# Side-chain swaps in a minibinder against an RHS repeat-associated core domain-containing protein

The target is an RHS repeat-associated core domain-containing protein from Alphaproteobacteria.

Target sequence, possibly a single domain of the protein: MASIALRQYPIDKIPIKLSAHNYLVLYDNQGNLVAELHGLAQDPVTGGYKEFGRSSDYLRGVPYDVRAGETSGLNQLGQNERVLWQGPGTAERWQAANDALDAINRRGLTYNFSGGDLNGPRDWDSPAPPVIAGNGNSVNRTLIDAMGLEVPSMPRMAPGTENPLLSQNEIDAIRARNGFPRPPRGWLF

Starting binder sequence: SDRDRERDRELRRLRRILRRLKYVIRHYERKLVPLFGFVVLRGEENPRLEKKAYKRILKLNKKRMKVVRVFKRYKRRYERVRRR

Predicted structure:
């Protein structure tokens, strides 16, 4: 049965298992890993991709077609993994994630190691502040939003996961185009 | 029904508790992220400061994890009530 999973590439710079780079993988009906979606730092001079970077780097959404032999090099054995979706609707949700990735890339964002969430508690009832920077975990959570899903509890902290890179209107449009619009909530009752 | 109203009231209460706990978890994470960034990006430049950052990271993460365990307990309660 086809599925989409969140995986954590560990950032083991310190002696505790604290933080990770979150990314998405697609499994086909046979359970083969066939694709990856990442948000990565891109060096503006070399064009090379990194799982984390500096404010001088671009933030890029990068798809990898594993069936065609492409890989980030970050998809390794033994990583934390959680299935986000399985079965019918997998292809449509994966397409929504790709649509979100493309929308993020059109924004021309810069990389920010923290993902932009260093200023204290966010007011959940207020519109998100304008987005100019993010990190790979900001990308990852935004793709998951576009799939109509939530980021699950993971063993490692993923800085930037609380910072969406697309507006709710953009997410709702992507969901609707892919066949799973946001259900009306509270307006009828 | 009275059962449905009581269930919905309990879900709202648990949601408020979970939001407050998430706020506290975020407080610790906002302190942790710059320290982690320093260690990852600049720790080799100053081993003494890197060692201090490690110690502070361990202390803050210990506090964060205490709250995370409480959050998980309430999250399980929330899911049980939601399924009723």
């Amino acid at each position: 049965m086809a599925s989409i999973a969140l995986r954590q590439y560990p950032i083991d710079k310190i002696p505790i298992k604290l933080s990770a780079h979150n990314y998405l993988v697609l499994y086909d009906n046979q359970g083969n890993l066939v694709a990856e979606l990442h948000g990565l730092a891109q060096d503006p001079v070399t064009g090379g991709y990194k799982e984390f970077g500096r404010s001088s780097d671009y933030l890029r959404g990068v798809p990898y077609d594993v069936r065609a032999g492409e890989t980030s090099g970050l998809n390794q054995l033994g990583q934390n993994e959680r299935v986000l979706w399985q079965g019918p609707g997998t292809a449509e949700r994966w397409q929504a994630a790709n649509d979100a990735l493309d929308a993020i890339n059109r924004r021309g964002l810069t990389y920010n190691f923290s993902g932009g969430d260093l200023n204290g508690p966010r007011d959940w009832d207020s519109p998100a502040p304008p987005v100019i920077a993010g990190n790979g975990n900001s990308v990852n959570r935004t793709l998951i939003d576009a799939m109509g899903l939530e980021v699950p509890s993971m063993p490692r902290m993923a800085p930037g996961t609380e910072n969406p890179l697309l507006s709710q209107n953009e997410i709702d449009a992507i969901r609707a185009r892919n066949g799973f619009p946001r259900p009306p909530r509270g307006w009828l009752f | 029904s009275d059962r449905d109203r009581e269930r919905d009231r309990e879900l709202r209460r648990l949601r408020r508790i979970l939001r407050r706990l998430k706020y506290v978890i975020r407080h610790y994470e906002r302190k942790l992220v710059p320290l982690f960034g320093f260690v990852v990006l600049r720790g080799e430049e100053n081993p003494r400061l890197e060692k201090k950052a490690y110690k502070r990271i361990l202390k803050l993460n210990k506090k964060r994890m205490k709250v995370v365990r409480v959050f998980k307990r309430y999250k399980r309660r929330y899911e049980r009530v939601r399924r009723r």

All structures and binding outcomes described here are computed predictions, and none comes from a laboratory measurement.

## The hydrophobic surface around target F52, F113 and M157

The first mutant, L41W+Y54R, is predicted to impair binding relative to the starting design. Binder L41, in helix 1, originally rests against target F52 and F113, while binder Y54, in helix 2, lies on target I14 and P15. The swaps enlarge one side chain and make the other charged. The mutant cannot be placed reliably on the target, so there are no new contacts to show which change is at fault. The starting design remains the incumbent, the best design so far and the one on which each new mutant is built.

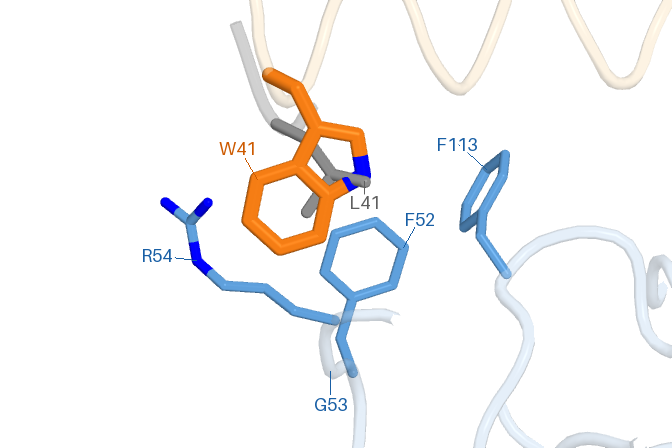
The L41W swap, with the old side chain in gray, the new one in orange, and target F52, G53, R54 and F113 in blue. Each close-up shows one of several predicted models, with close polar atoms joined by dashes; the text counts only contacts that most of the models share.

E29Y+V33S is also predicted to be deleterious. In the incumbent, binder E29 leans on target M157, and binder V33 sits among target S114, L118 and P159. Serine is smaller and more polar than valine, so it may cover that largely nonpolar spot poorly, and tyrosine changes both size and charge at position 29. These explanations are tentative, since no dependable bound arrangement emerges. Neither swap is kept.

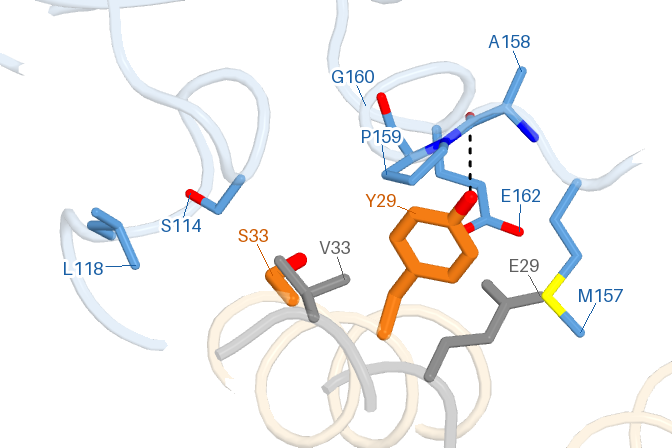
E29Y and V33S, shown with target residues including S114, L118, M157 and P159.

With L32F+V33Y, the prediction is again impaired binding. Binder L32 normally touches target M157, next to the patch occupied by binder V33. Two adjacent aromatic rings may be too bulky for a surface that accommodates leucine and valine, although the mutant's position on the target is too uncertain to confirm any crowding. The starting design stays in place.

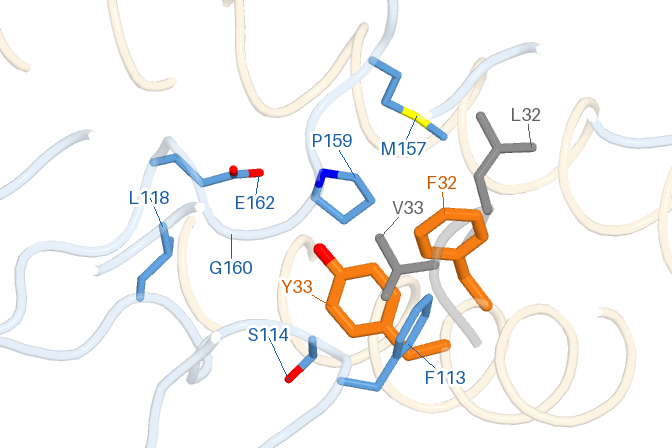
L32F and V33Y beside target residues including F113, S114, L118, M157 and P159.

The single swap V40L is predicted to be beneficial. Valine at binder position 40 contacts target K13, F52 and F113. Leucine keeps both aromatic partners and trades K13 for target I11. It is a carbon longer and branches farther from the backbone, which plausibly helps it reach into this hydrophobic cluster. Leucine is also generally more comfortable in a helix than valine.

Neighboring contacts shift as well. Binder V33 gains target F113, binder V39 loses target I14, and binder F36 exchanges target I14 and F113 for D12 and I16. Even a small swap can thus rearrange a stretch of the modelled interface. The V40L mutant becomes the incumbent.

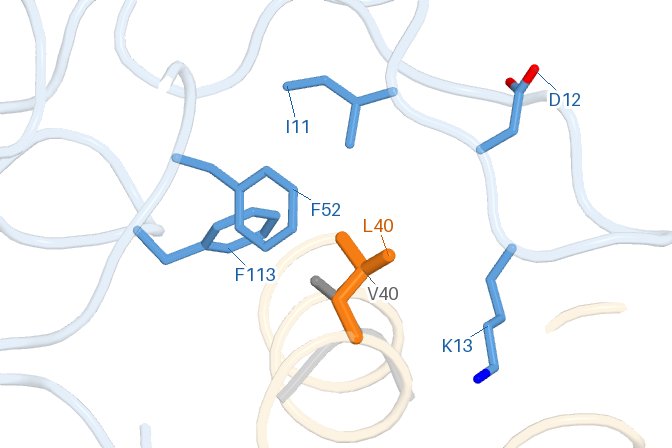
V40L among target I11, D12, K13, F52 and F113.

Adding F36L+E79K is predicted to improve binding further. In this comparison, the incumbent's F36 spreads over target I11, D12, K13, I16 and S19, whereas the new leucine settles against target F113. Binder V39 and Y54 lose touch with target K13, and binder I57 with target I16, so a longer roster of contacts does not necessarily make a better design.

Binder position 79 makes no lasting contact as either glutamate or lysine. That makes the fit of leucine against target F113 the likelier cause, though an indirect effect of the charge reversal cannot be excluded. Both swaps join V40L in the incumbent.

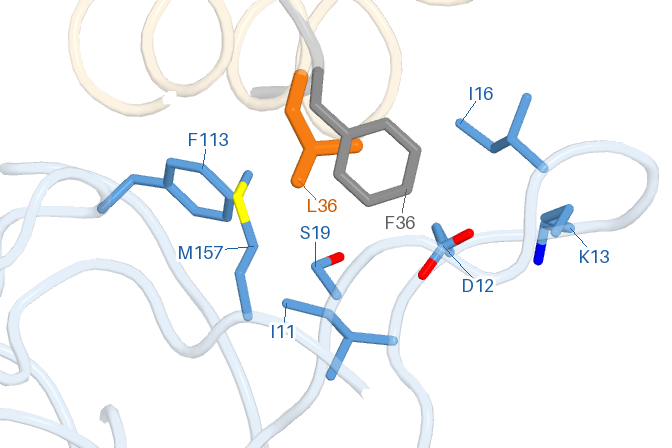
F36L with target I11, D12, K13, I16, S19, F113 and M157.

The mutant E29Q+L36F is predicted to be strongly deleterious. The restored phenylalanine leaves target F113 for target I11, L18 and S19. Glutamine at binder position 29 only grazes target M157, where glutamate makes firm contact, and a salt bridge between binder R26 and target E162 disappears. The result agrees with a preference for leucine at position 36, but the two swaps may share responsibility. The incumbent is unchanged.

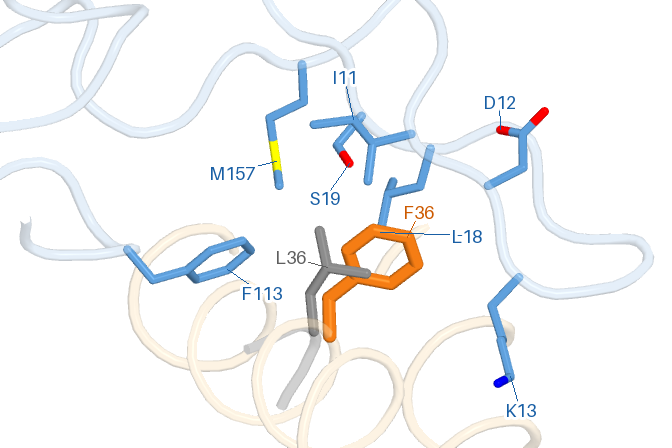
L36F, drawn with target residues including I11, L18, S19 and F113.

## Helix 2 beside target L18

For N61L+R64L, the prediction is a large loss of binding. Binder N61 only brushes target L18, and binder R64 has similarly light contact with target L18 and M157. Although those partners are hydrophobic, placing leucines opposite them yields no well-defined complex. Perhaps these positions need polar side chains, or the added hydrophobic surface alters how the binder's helices sit, but the contacts do not explain the size of the loss. Both swaps are dropped.

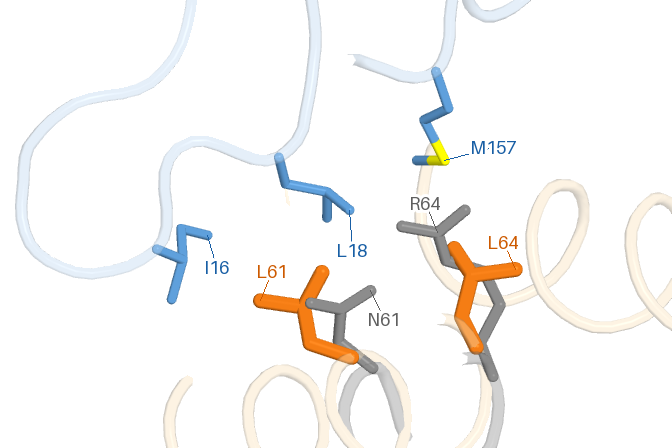
N61L and R64L, with the mutant superimposed on the earlier design's bound position, near target I16, L18 and M157.

## Helix 1 and the surroundings of target F113

L36I+L40V is predicted to impair binding. Isoleucine at binder position 36 retains target F113 and adds target I14 and L18, while binder N61 also closes on target L18. Valine at position 40, however, gives up target I11, F52 and F113 and touches I14 instead. Withdrawal from that cluster is a plausible cause, in line with the earlier V40L result. Both new residues also branch close to the backbone, which helices tend to disfavor. The incumbent keeps its two leucines.

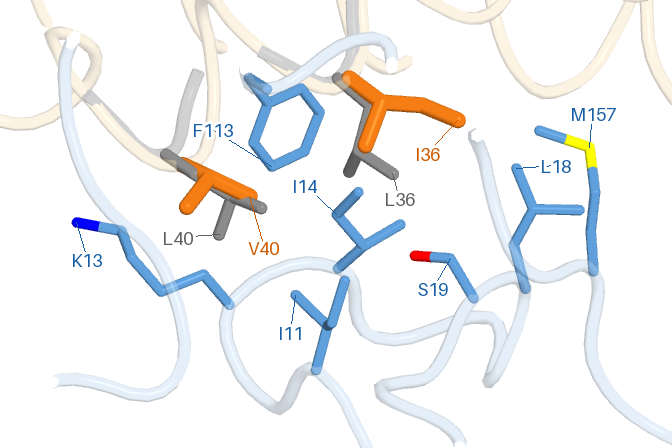
L36I and L40V with target residues including I11, I14, L18 and F113.

On its own, L40E is predicted to be severely deleterious, and it is not carried forward. The glutamate still meets target F52 and now lies against target K13, but it loses target I11 and F113. The backbone hydrogen bond linking binder L41 to target R54 also goes. A carboxylate is costly to remove from water, and the nearby lysine does not appear to repay that cost. Because this swap comes alone, it is direct evidence that position 40 matters, most likely as a hydrophobic anchor.

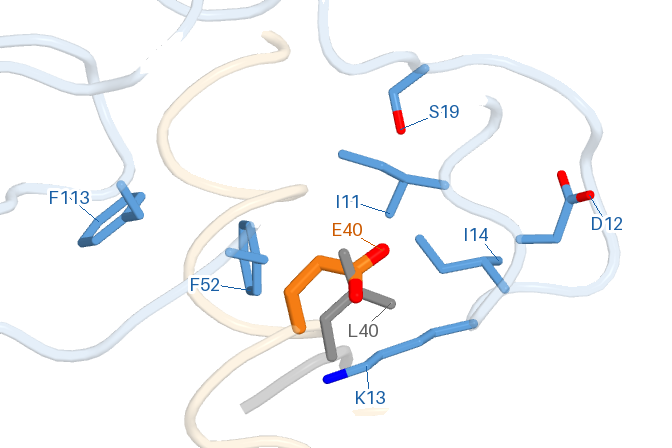
L40E amid target residues including I11, K13, F52 and F113.

Binding is predicted to suffer with G37W+L58Y. Binder G37 scarcely reaches target F113, and tryptophan makes full contact with it. Meanwhile, tyrosine at binder position 58 fails to keep the leucine's hold on target I16, and binder L41 again loses its hydrogen bond to target R54. The large ring at position 37 may nudge helix 1 out of place, or the loss at position 58 may dominate. The pair is set aside without separating those possibilities.

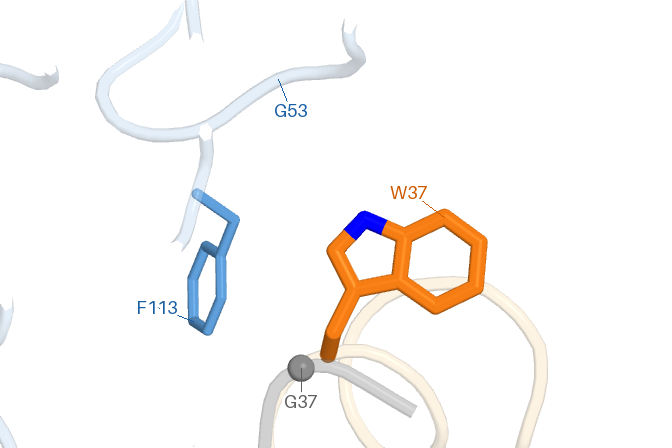
G37W next to target G53 and F113.

The swap R15E is predicted to be neutral. Binder R15, early in helix 1, has no consistent partner on the target, and the glutamate replacing it merely skims target F189. Binder N61 gains contact with target L18, with no evident overall effect. Tolerance of a full charge reversal suggests that position 15 contributes little to the interface. The incumbent retains its arginine.

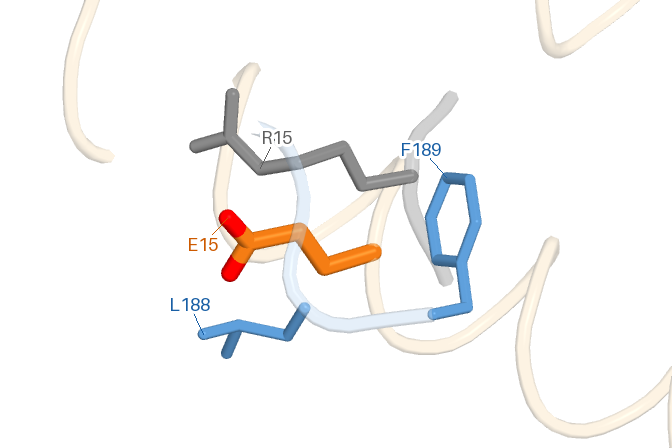
R15E near target L188 and F189.

G37Q+L40V is predicted to be deleterious. Glutamine at binder position 37 reaches target F113, and this time valine at position 40 keeps target I11, F52 and F113. Binder N61 and R64 even gain contact with target L18 and M157, respectively. Against those gains, the hydrogen bond from binder L41 to target R54 is lost.

Both mutants that replace G37 lack this bond, hinting that glycine allows a close approach that a side chain obstructs. Neither isolates that swap, however, and valine may simply fit less snugly against the same partners. The incumbent stands.

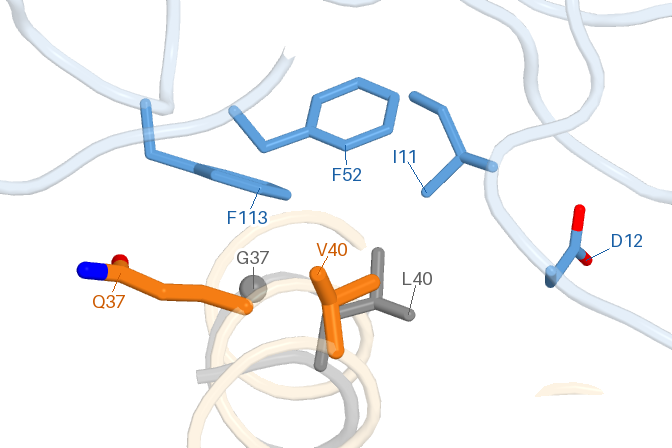
G37Q and L40V with target I11, D12, F52 and F113.

Impaired binding is also the prediction for L36M+K75F. Methionine at binder position 36 abandons target F113 for target L18, S19 and M157, and binder R64 picks up target M157. Binder position 75 has no stable target contact before or after. Like phenylalanine in the L36F mutant, methionine is hydrophobic yet misses F113, which suggests that shape matters here. An exposed aromatic ring at position 75 could carry a cost of its own. Neither swap is adopted.

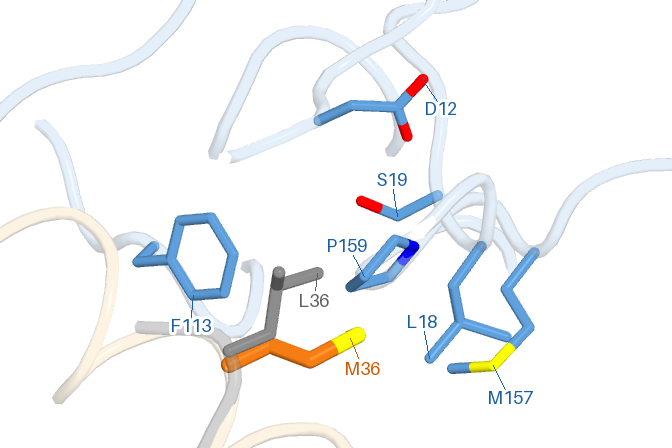
L36M alongside target residues including L18, S19, F113 and M157.

E29D+L40V is predicted to impair binding sharply. Aspartate at binder position 29 still touches target M157, and valine at position 40 holds target F52 and F113 while losing I11. Binder L36 gains target I14 and M157, and binder N61 gains target L18. These modest changes do not account for so large a drop. The other mutants containing L40V lose less, so aspartate, which is shorter than glutamate and a poorer helix former, may add a penalty. The incumbent keeps E29 and L40.

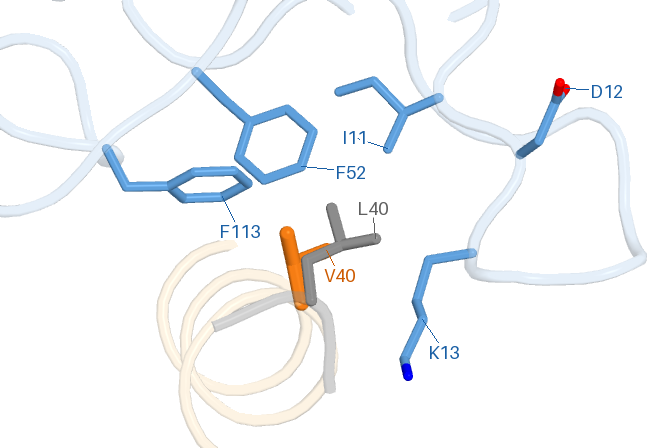
L40V facing target I11, D12, K13, F52 and F113.

## Helix 2 along the target loop from K13 to I16

The mutant Y54K+R82L is predicted to be beneficial. In the incumbent, binder Y54 makes only glancing contact with target I16. Lysine lies along target P15 and I16 and forms a hydrogen bond to the backbone of target I14. This uses both parts of the side chain: a hydrocarbon stem suited to nonpolar neighbors, and an amino tip that can donate to a loop's backbone. Nearby, binder V39 regains target K13, binder I57 regains target I16, and binder E50 forms a salt bridge with target K13.

Binder position 82 has no persistent target contact in either form, so Y54K is the probable contributor, though it is not tested alone. The first mutant also places a positive residue at position 54, but its arginine comes with L41W and a different background, so the two results need not conflict. Both swaps are carried forward.

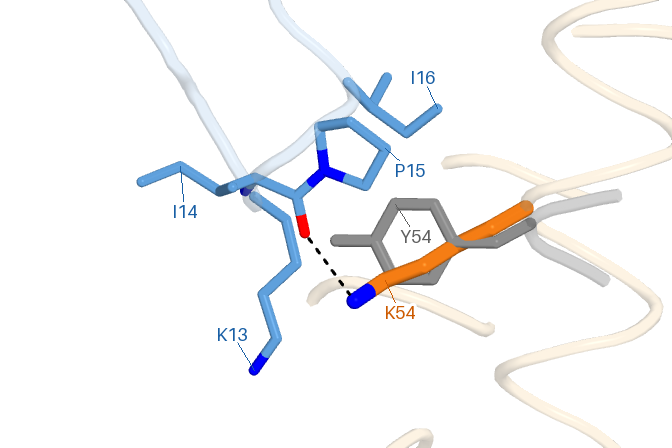
Y54K beside target K13, I14, P15 and I16.

## The whole interface

The best design overall carries F36L+V40L+Y54K+E79K+R82L. It is predicted to bind far better than the starting design, and its interface is modelled with confidence.

Final binder sequence: SDRDRERDRELRRLRRILRRLKYVIRHYERKLVPLLGFVLLRGEENPRLEKKAKKRILKLNKKRMKVVRVFKRYKRRYKRVLRR

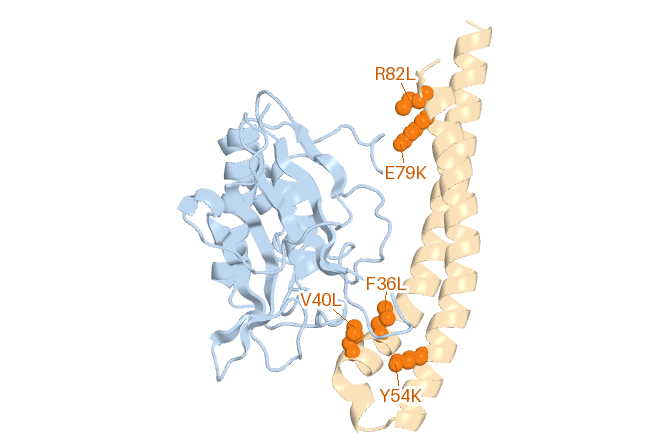
The final complex, with the target in pale blue, the binder in pale orange, and side chains that differ from the start as orange spheres.

The site is built from target loops, and the predictions favor medium-sized aliphatic side chains against its hydrophobic center. The clearest case is leucine at binder position 40, which meets target I11, F52 and F113. Leucine is also favored at position 36, against target L18 and F113. Binder V33 covers target F113, S114 and P159, while binder L41 contacts target F52 and G53 and makes the backbone hydrogen bond to target R54.

Around that center, the favored design mixes polar and nonpolar residues. Binder E29, L32 and R64 meet target M157, binder N61 meets target L18, and the binder's own L18 reaches target F189. Along the target's K13 to I16 loop, the predictions favor lysine at binder position 54, with binder I57 and L58 against target I16, and acidic binder E44 and E50 paired with target K13.

The predictions argue against glutamate or valine at binder position 40. With less certainty, because the swaps come in pairs, they also disfavor replacing binder E29 or G37, putting serine at 33, adding aromatic bulk at 32, 33, 41 or 58, using phenylalanine, isoleucine or methionine at 36, and converting both N61 and R64 to leucine. Overall, they favor side chains that fit closely around target F113 and preserve the hydrogen bonds to the loops, rather than those that merely add size or contacts.